The surface this nanobody covers on V-type ATP synthase subunit F, from Chloroflexota, is mostly helical. It joins a short stretch near the start of the chain to a segment near the end, where hydrophobic side chains lie among arginines. All structures and binding effects described here are computed, not measured.

Target sequence: MARITVITTSDLAPGFRLTGARVLVADDAARAERLLRQELEEGRPGIIALLEPFYHALPEDLLHRIQTEYEPLVMPLPDGLPGRGQIARRQRLAEMMRRVIGYSLTFRGEEA

Starting nanobody: EVQLVESGGGLVQAGGSLRLSCVASGINLSDDIIAWYRQPPGNERDWVATILDDLTIYADSVKGRFTVSRDNAKNTLYLQMNSLEPEDTATYYCWDFFDQIWGQGTLVTVSS

The predicted pose of the binder on its target:
Amino acid sequence: MARITVITTSDLAPGFRLTGARVLVADDAARAERLLRQELEEGRPGIIALLEPFYHALPEDLLHRIQTEYEPLVMPLPDGLPGRGQIARRQRLAEMMRRVIGYSLTFRGEEA
Amino acid sequence: EVQLVESGGGLVQAGGSLRLSCVASGINLSDDIIAWYRQPPGNERDWVATILDDLTIYADSVKGRFTVSRDNAKNTLYLQMNSLEPEDTATYYCWDFFDQIWGQGTLVTVSS
Repeated sequence: MARITVITTSDLAPGFRLTGARVLVADDAARAERLLRQELEEGRPGIIALLEPFYHALPEDLLHRIQTEYEPLVMPLPDGLPGRGQIARRQRLAEMMRRVIGYSLTFRGEEA
Repeated sequence: EVQLVESGGGLVQAGGSLRLSCVASGINLSDDIIAWYRQPPGNERDWVATILDDLTIYADSVKGRFTVSRDNAKNTLYLQMNSLEPEDTATYYCWDFFDQIWGQGTLVTVSS
């Protein structure tokens, strides 16, 4: 069974747990990289979704590996909606959660 | 003040059905991320389902038996529970993610 894993910060983790995904917490890029490497060593099929700032902070050799190897598929979670207020923050989190829910529905064949 | 009020709980025989309601005030349910949780006697609260816009997702233990829906005109969230099992016995809560607000809960008891 394909597994959906999200690597996210502690302040966003509660939201991602509502998507049914497995959640790993990293509050800095070094920890996010360590968690990603551990997940890649396990090699379980599925998706690893990684907050976009952590994705872009990965060393080039690791970026090349995840962009050329598709099991598990490693995808950035964009937080790129413009805006700075509390409403914009809520919209960004909701959009990221929608994306993770979409992964689960697509890869697990779940009906809405 | 944000409030969530659950209702519709009760005693039902195994195999039966029950519909719970969660009426919200102080927020607009269509603009929020709402979840159903349940707390079996003597246990921690377990995630049951989430609704985000038109997307719904369910815990594996209830998938295919429970359905979430929303009536925006009544600002009410519903949990339709079918094919109930004794293991579904719990106090059911709705939870507003953005405001971190729980309802008071409604007790569902499923007898064998």

Numbering runs sequentially along each chain and follows no antibody scheme. The first stretch of the target presents P14, G15, L18, T19 and G20, and the second R90, L93, A94, M97, R98 and I101. The binder meets them with all three CDR loops and part of its framework. Every edit is in the binder, and each mutant is built on and compared with the reference, the best design up to that point.

## Mutant 1: I33D+D53S+W95F+F98W

If I33D+D53S+W95F+F98W is introduced, the predicted verdict for binding is a large impairment. The mutant has no reliable placement on the target. In the reference, binder I33 lies against target A94 and M97, D53 forms a salt bridge with target R98, and W95 and F98 cover target L18 and R90, respectively. Burying an aspartate and giving up a salt bridge could both be costly, but the effects cannot be separated.

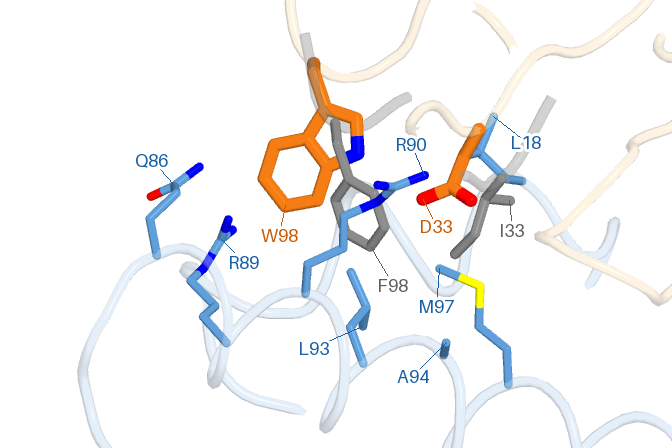
F98W and I33D near target L18, R90, L93, A94 and M97, with old side chains gray, new ones orange and target residues blue. Here and below, any dashes link polar atoms that lie close in one sampled model; only those that persist from model to model count as bonds in the text.

## Mutant 2: I33Q

Against the reference, I33Q likely loses on binding by a wide margin. No dependable pose emerges. This lone CDR1 edit puts a polar amide where isoleucine meets target A94 and M97. Neither offers a good side-chain partner for hydrogen bonding, which suggests that the position needs a hydrophobic residue.

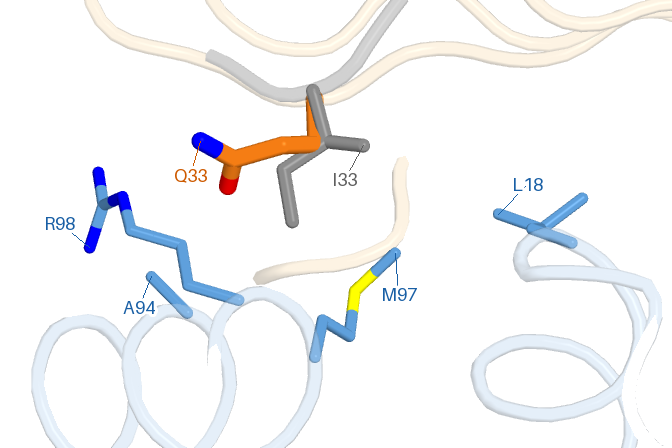
I33Q beside target L18, A94, M97 and R98.

## Mutant 3: I57L+F97A

With I57L+F97A, predicted affinity for the target is much worsened. The binding mode becomes uncertain. Binder I57 ordinarily touches target T19 and I101, while F97 in CDR3 spreads over target P14, G15, L18 and L93. Alanine would leave much of that patch bare, although the changed branching at 57 may also contribute.

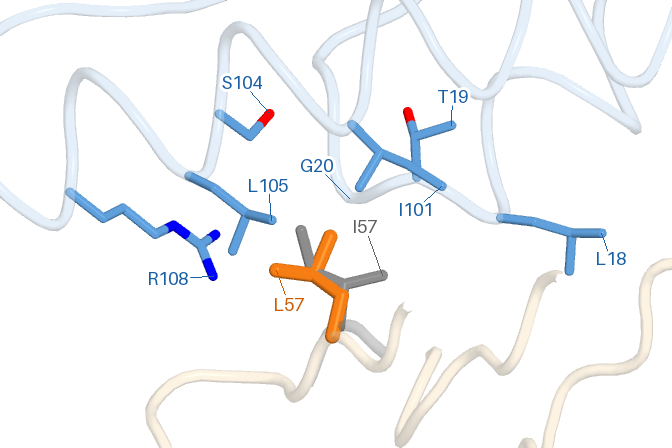
I57L among target T19, G20, I101 and S104.

## Mutant 4: T50G+L55I

Assuming the binder acquires T50G+L55I, the modelled complex is far less stable. Its geometry is unresolved. In CDR2 of the reference, T50 rests against target L18 and hydrogen-bonds to its backbone, and L55 meets target R98 and I101. Glycine removes the hydroxyl and loosens the chain, while isoleucine moves a branch closer to the backbone. Either could be responsible.

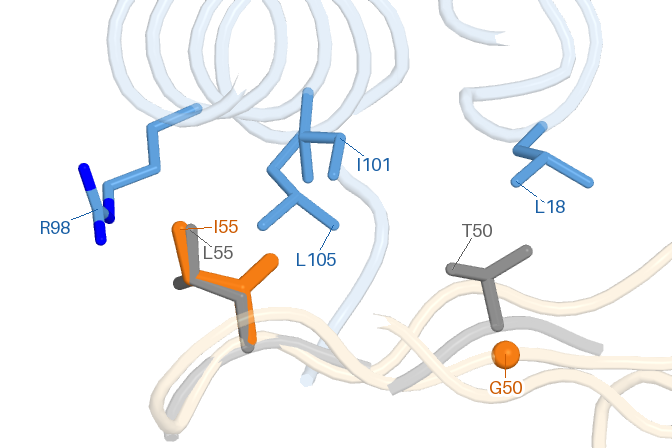
L55I and T50G, overlaid on the earlier pose, with target L18, R98, I101 and L105.

## Mutant 5: F98L

The models suggest that F98L, placed in the reference, is strongly unfavorable to binding. They settle on no convincing complex. Binder F98 lies against target R90, and an aromatic face suits arginine because it can meet both the aliphatic stem and the flat, charged tip. Leucine keeps the hydrophobicity without the ring, which apparently is not enough.

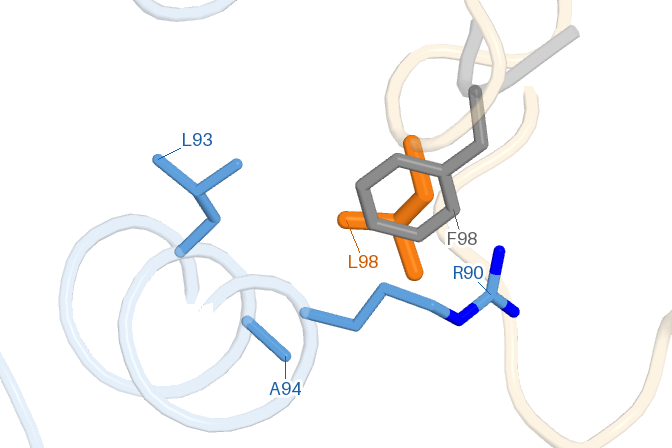
F98L near target R90, L93 and A94.

## Mutant 6: L52Y+I57S

L52Y+I57S is expected to weaken the complex greatly. The mutant cannot be placed with confidence. Binder L52 normally fits against target M97 and R98, where tyrosine may be too bulky. Serine at 57 would also withdraw hydrophobic cover from target T19 and I101, so the cause is ambiguous.

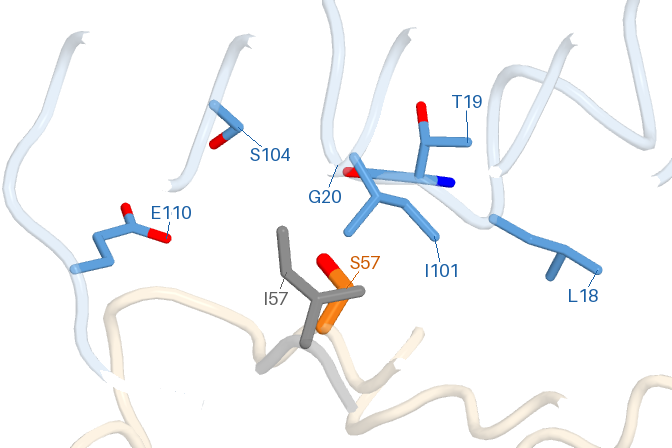
I57S, overlaid on the earlier pose, with target T19, G20 and I101.

## Mutant 7: I33T+A35P+F98V+D99N

If I33T+A35P+F98V+D99N is introduced, the computed verdict is a severe impairment. Again there is no trustworthy pose. Threonine brings polarity toward target A94 and M97, and proline replaces an alanine that only grazes target L18. Target R90 loses both the ring of binder F98 and the charge of its salt-bridge partner, binder D99. No single edit can be blamed.

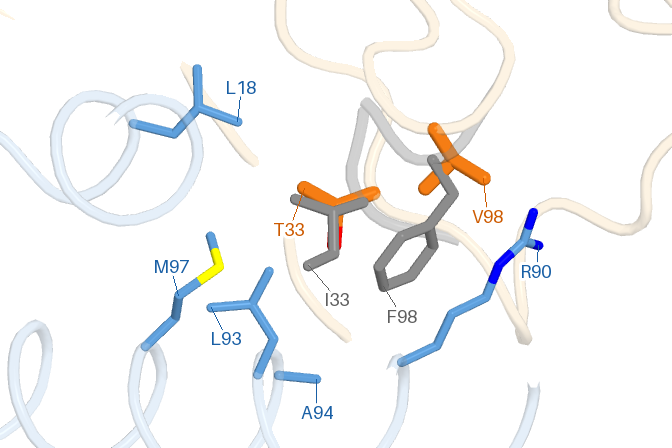
I33T and F98V, overlaid on the earlier pose, with target R90, A94 and M97.

## Mutant 8: F98L+D99H

Against the reference, F98L+D99H likely loses on binding. The pose remains uncertain, and both the ring and the carboxylate that faced target R90 are replaced. The loss is milder than with F98L alone, a difference the contacts cannot explain.

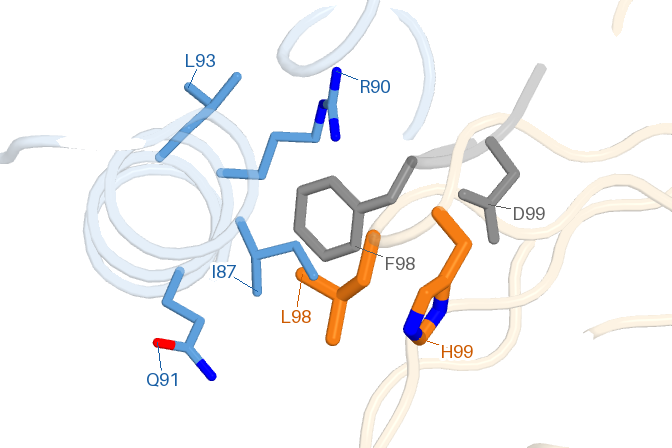
F98L and D99H near target I87, R90, Q91 and L93.

## Mutant 9: F98T

With F98T, predicted affinity is sharply worsened. No reliable arrangement is found. Small, polar threonine cannot reproduce the broad face that phenylalanine presents to target R90. Together with F98L, this points to a need for an aromatic ring at binder position 98.

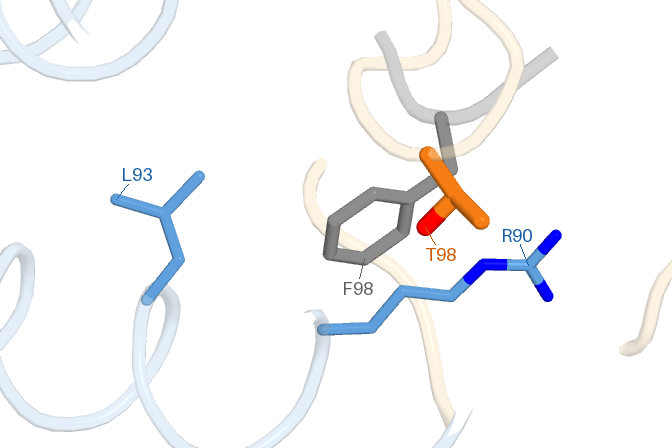
F98T beside target R90 and L93.

## Mutant 10: I57V

Assuming the binder acquires I57V, the modelled complex is more stable. Valine keeps the contacts with target T19 and I101, while framework residue K63 of the binder loses touch with target E110. A shorter side chain with the same beta branching may fit more comfortably, though the contacts reveal no clear source of the gain. This mutant becomes the reference.

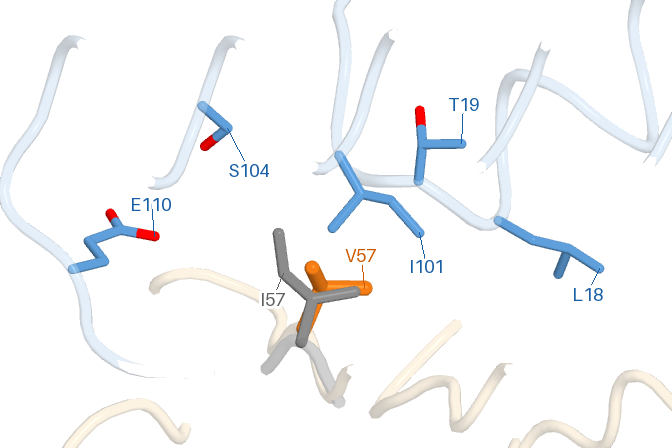
I57V among target L18, T19, I101 and S104.

## Mutant 11: L52W+T56F

It seems from the predictions that L52W+T56F is highly unfavorable to binding. The mutant finds no dependable pose. In the current reference, binder L52 nestles against target M97, R98 and I101, whereas T56 has no lasting contact. Tryptophan may crowd the target helix, but phenylalanine at 56 could also disturb CDR2.

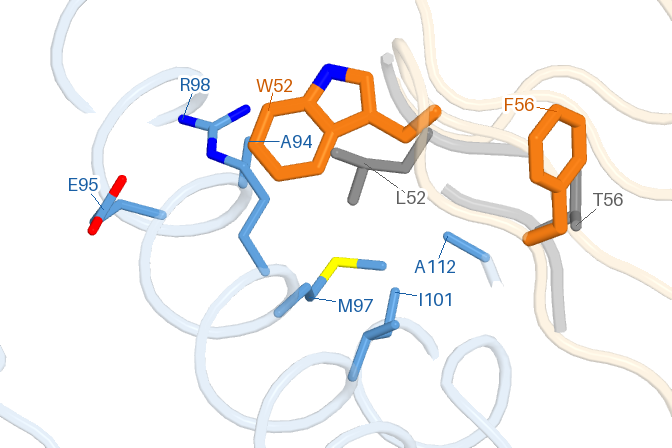
L52W and T56F, overlaid on the earlier pose, with target M97, R98, I101 and A112.

## Mutant 12: L52M

L52M is expected to weaken the complex. Methionine keeps target R98 and reaches A94, but gives up M97 and I101. In CDR3, binder F97 trades target P14 for M97, and binder D99 loses its salt bridge to target R90. Leucine's compact, branched shape therefore seems to matter beyond its hydrophobicity, perhaps by setting how the whole binder sits.

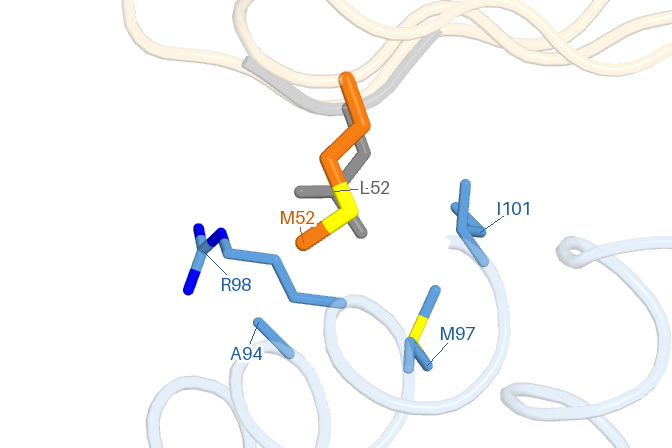
L52M beside target A94, M97, R98 and I101.

## Mutant 13: S30E+A35P+F98W+D99S

If S30E+A35P+F98W+D99S is introduced, the predicted verdict is improvement. Binder W98 keeps an aromatic face against target R90 and extends to L93, though the backbone hydrogen bond that F98 makes to R90 in the reference disappears. Binder P35 meets target L18 more fully than alanine does. S99 gives up the salt bridge to target R90, and position 30 makes no lasting contact before or after. Added hydrophobic contact may outweigh the polar losses, but no edit earns individual credit. All four pass into the new reference.

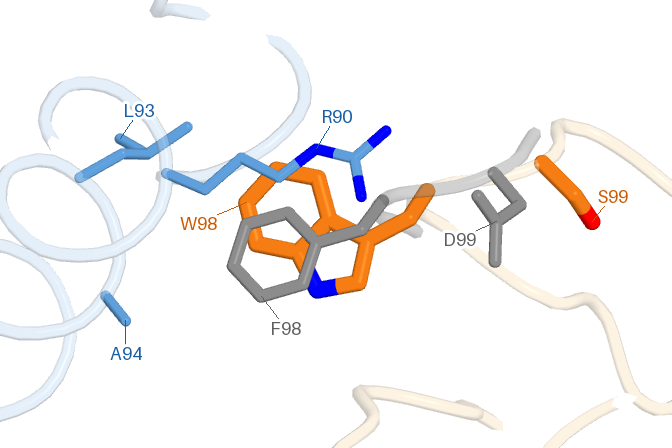
F98W and D99S near target R90, L93 and A94.

## Mutant 14: P35A+F97L

Against the reference, P35A+F97L likely wins on binding. The restored alanine at binder position 35 holds the contact with target L18. Binder L97 still covers target P14, G15 and L18, and exchanges L93 for M97, while binder L52 lets go of target I101. Leucine may fit better between the two target stretches, or removing proline may relax the backbone. Both edits are carried forward.

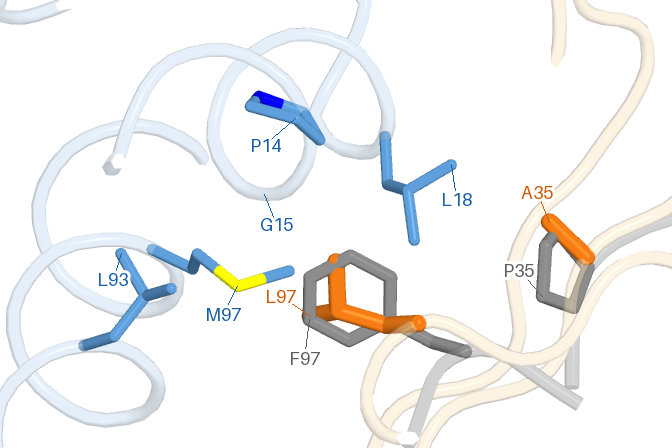
F97L and P35A with target P14, G15, L18, L93 and M97.

## Mutant 15: W98F

With W98F, predicted affinity is roughly maintained. Phenylalanine stays against target R90 but no longer reaches L93. The extra reach of tryptophan thus appears to add little in this background, and either ring serves. The reference keeps W98.

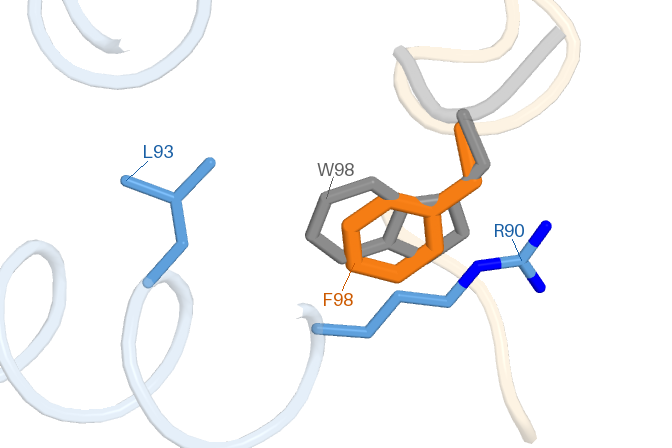
W98F beside target R90 and L93.

## Mutant 16: L52K+T56F

Assuming the binder acquires L52K+T56F, the modelled complex is much less stable. Its arrangement is uncertain. Lysine would replace leucine's contact with target M97 and R98 and bring a positive charge close to that arginine. Binder T56 only brushes target A112, but T56F is never tested alone and may share the blame.

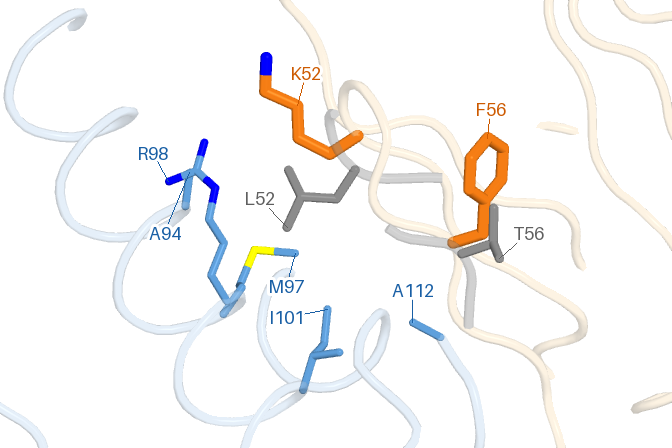
L52K and T56F, overlaid on the earlier pose, with target M97, R98, I101 and A112.

## Mutant 17: A35G+D53S+L55F+V57L

It seems from the models that A35G+D53S+L55F+V57L is very unfavorable to binding. The binder shifts on the target. Its G35 scarcely reaches target L18, and S53 loses the salt bridge to target R98. Binder positions 55 and 57 both leave target I101, with F55 moving to target L105 and L57 to T19. Binder L52 also loses target M97, and L97 loses P14 and G15.

New contacts form: binder I33 meets target L18, and binder Y37 touches target P14 and hydrogen-bonds to its backbone. These evidently do not compensate, though which edit drives the shift is unknown.

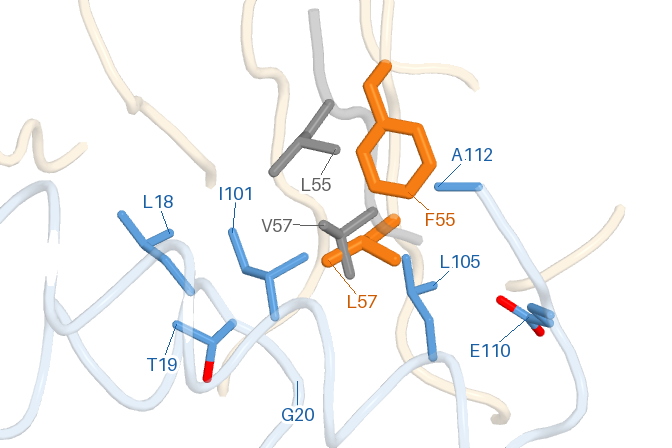
V57L and L55F near target T19, I101 and L105.

## Mutant 18: S99D

S99D is expected to leave the complex essentially unchanged. Binder S99 has no lasting contact, and the restored aspartate only skims target R90 without remaking the original salt bridge. A negative charge here seems dispensable in this background, and the reference keeps serine.

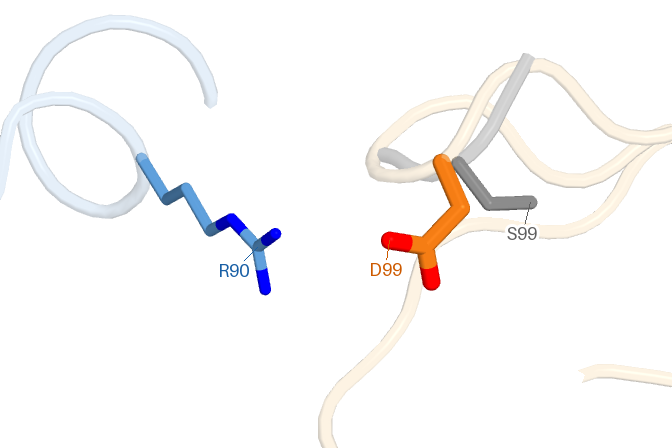
S99D beside target R90.

## The design and its site

The best design is mutant 14, which differs from the start by S30E+I57V+F97L+F98W+D99S. It is predicted to bind far better than the starting nanobody, with moderate confidence in the modelled interface.

Final sequence: EVQLVESGGGLVQAGGSLRLSCVASGINLEDDIIAWYRQPPGNERDWVATILDDLTVYADSVKGRFTVSRDNAKNTLYLQMNSLEPEDTATYYCWDLWSQIWGQGTLVTVSS

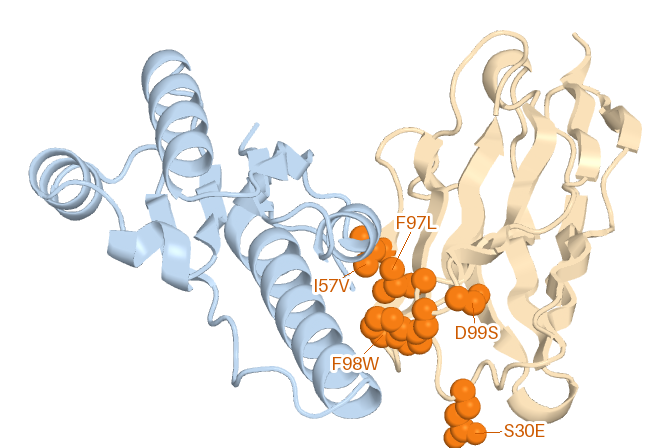
The whole final complex, with the target pale blue, the binder pale orange and side chains that differ from the start as orange spheres.

The predictions favor a close hydrophobic fit around target L18, supplied by binder A35, Y37, W47, T50, W95 and L97, with T50 also hydrogen-bonding to its backbone. Binder L97 links this patch to target M97. Most of these positions are never varied alone, so their roles rest mainly on modelled contacts.

Along the target's later helix, the predictions favor aliphatic side chains of the right shape: isoleucine at binder 33 against A94 and M97, leucine at 52 against M97 and R98, and leucine at 55 with valine at 57 against I101. Target R90 is best served by an aromatic ring at binder 98, either phenylalanine or tryptophan, while an acid at 99 appears optional. The salt bridge from binder D53 to target R98 is prudent to keep, although it is only ever removed alongside other edits.

The clearest things to avoid are a polar residue at binder 33, a nonaromatic one at 98 and methionine at 52. Bulky or positive residues at 52, alanine at 97 and glycine at 50 are also suspect, on the weaker evidence of combined edits.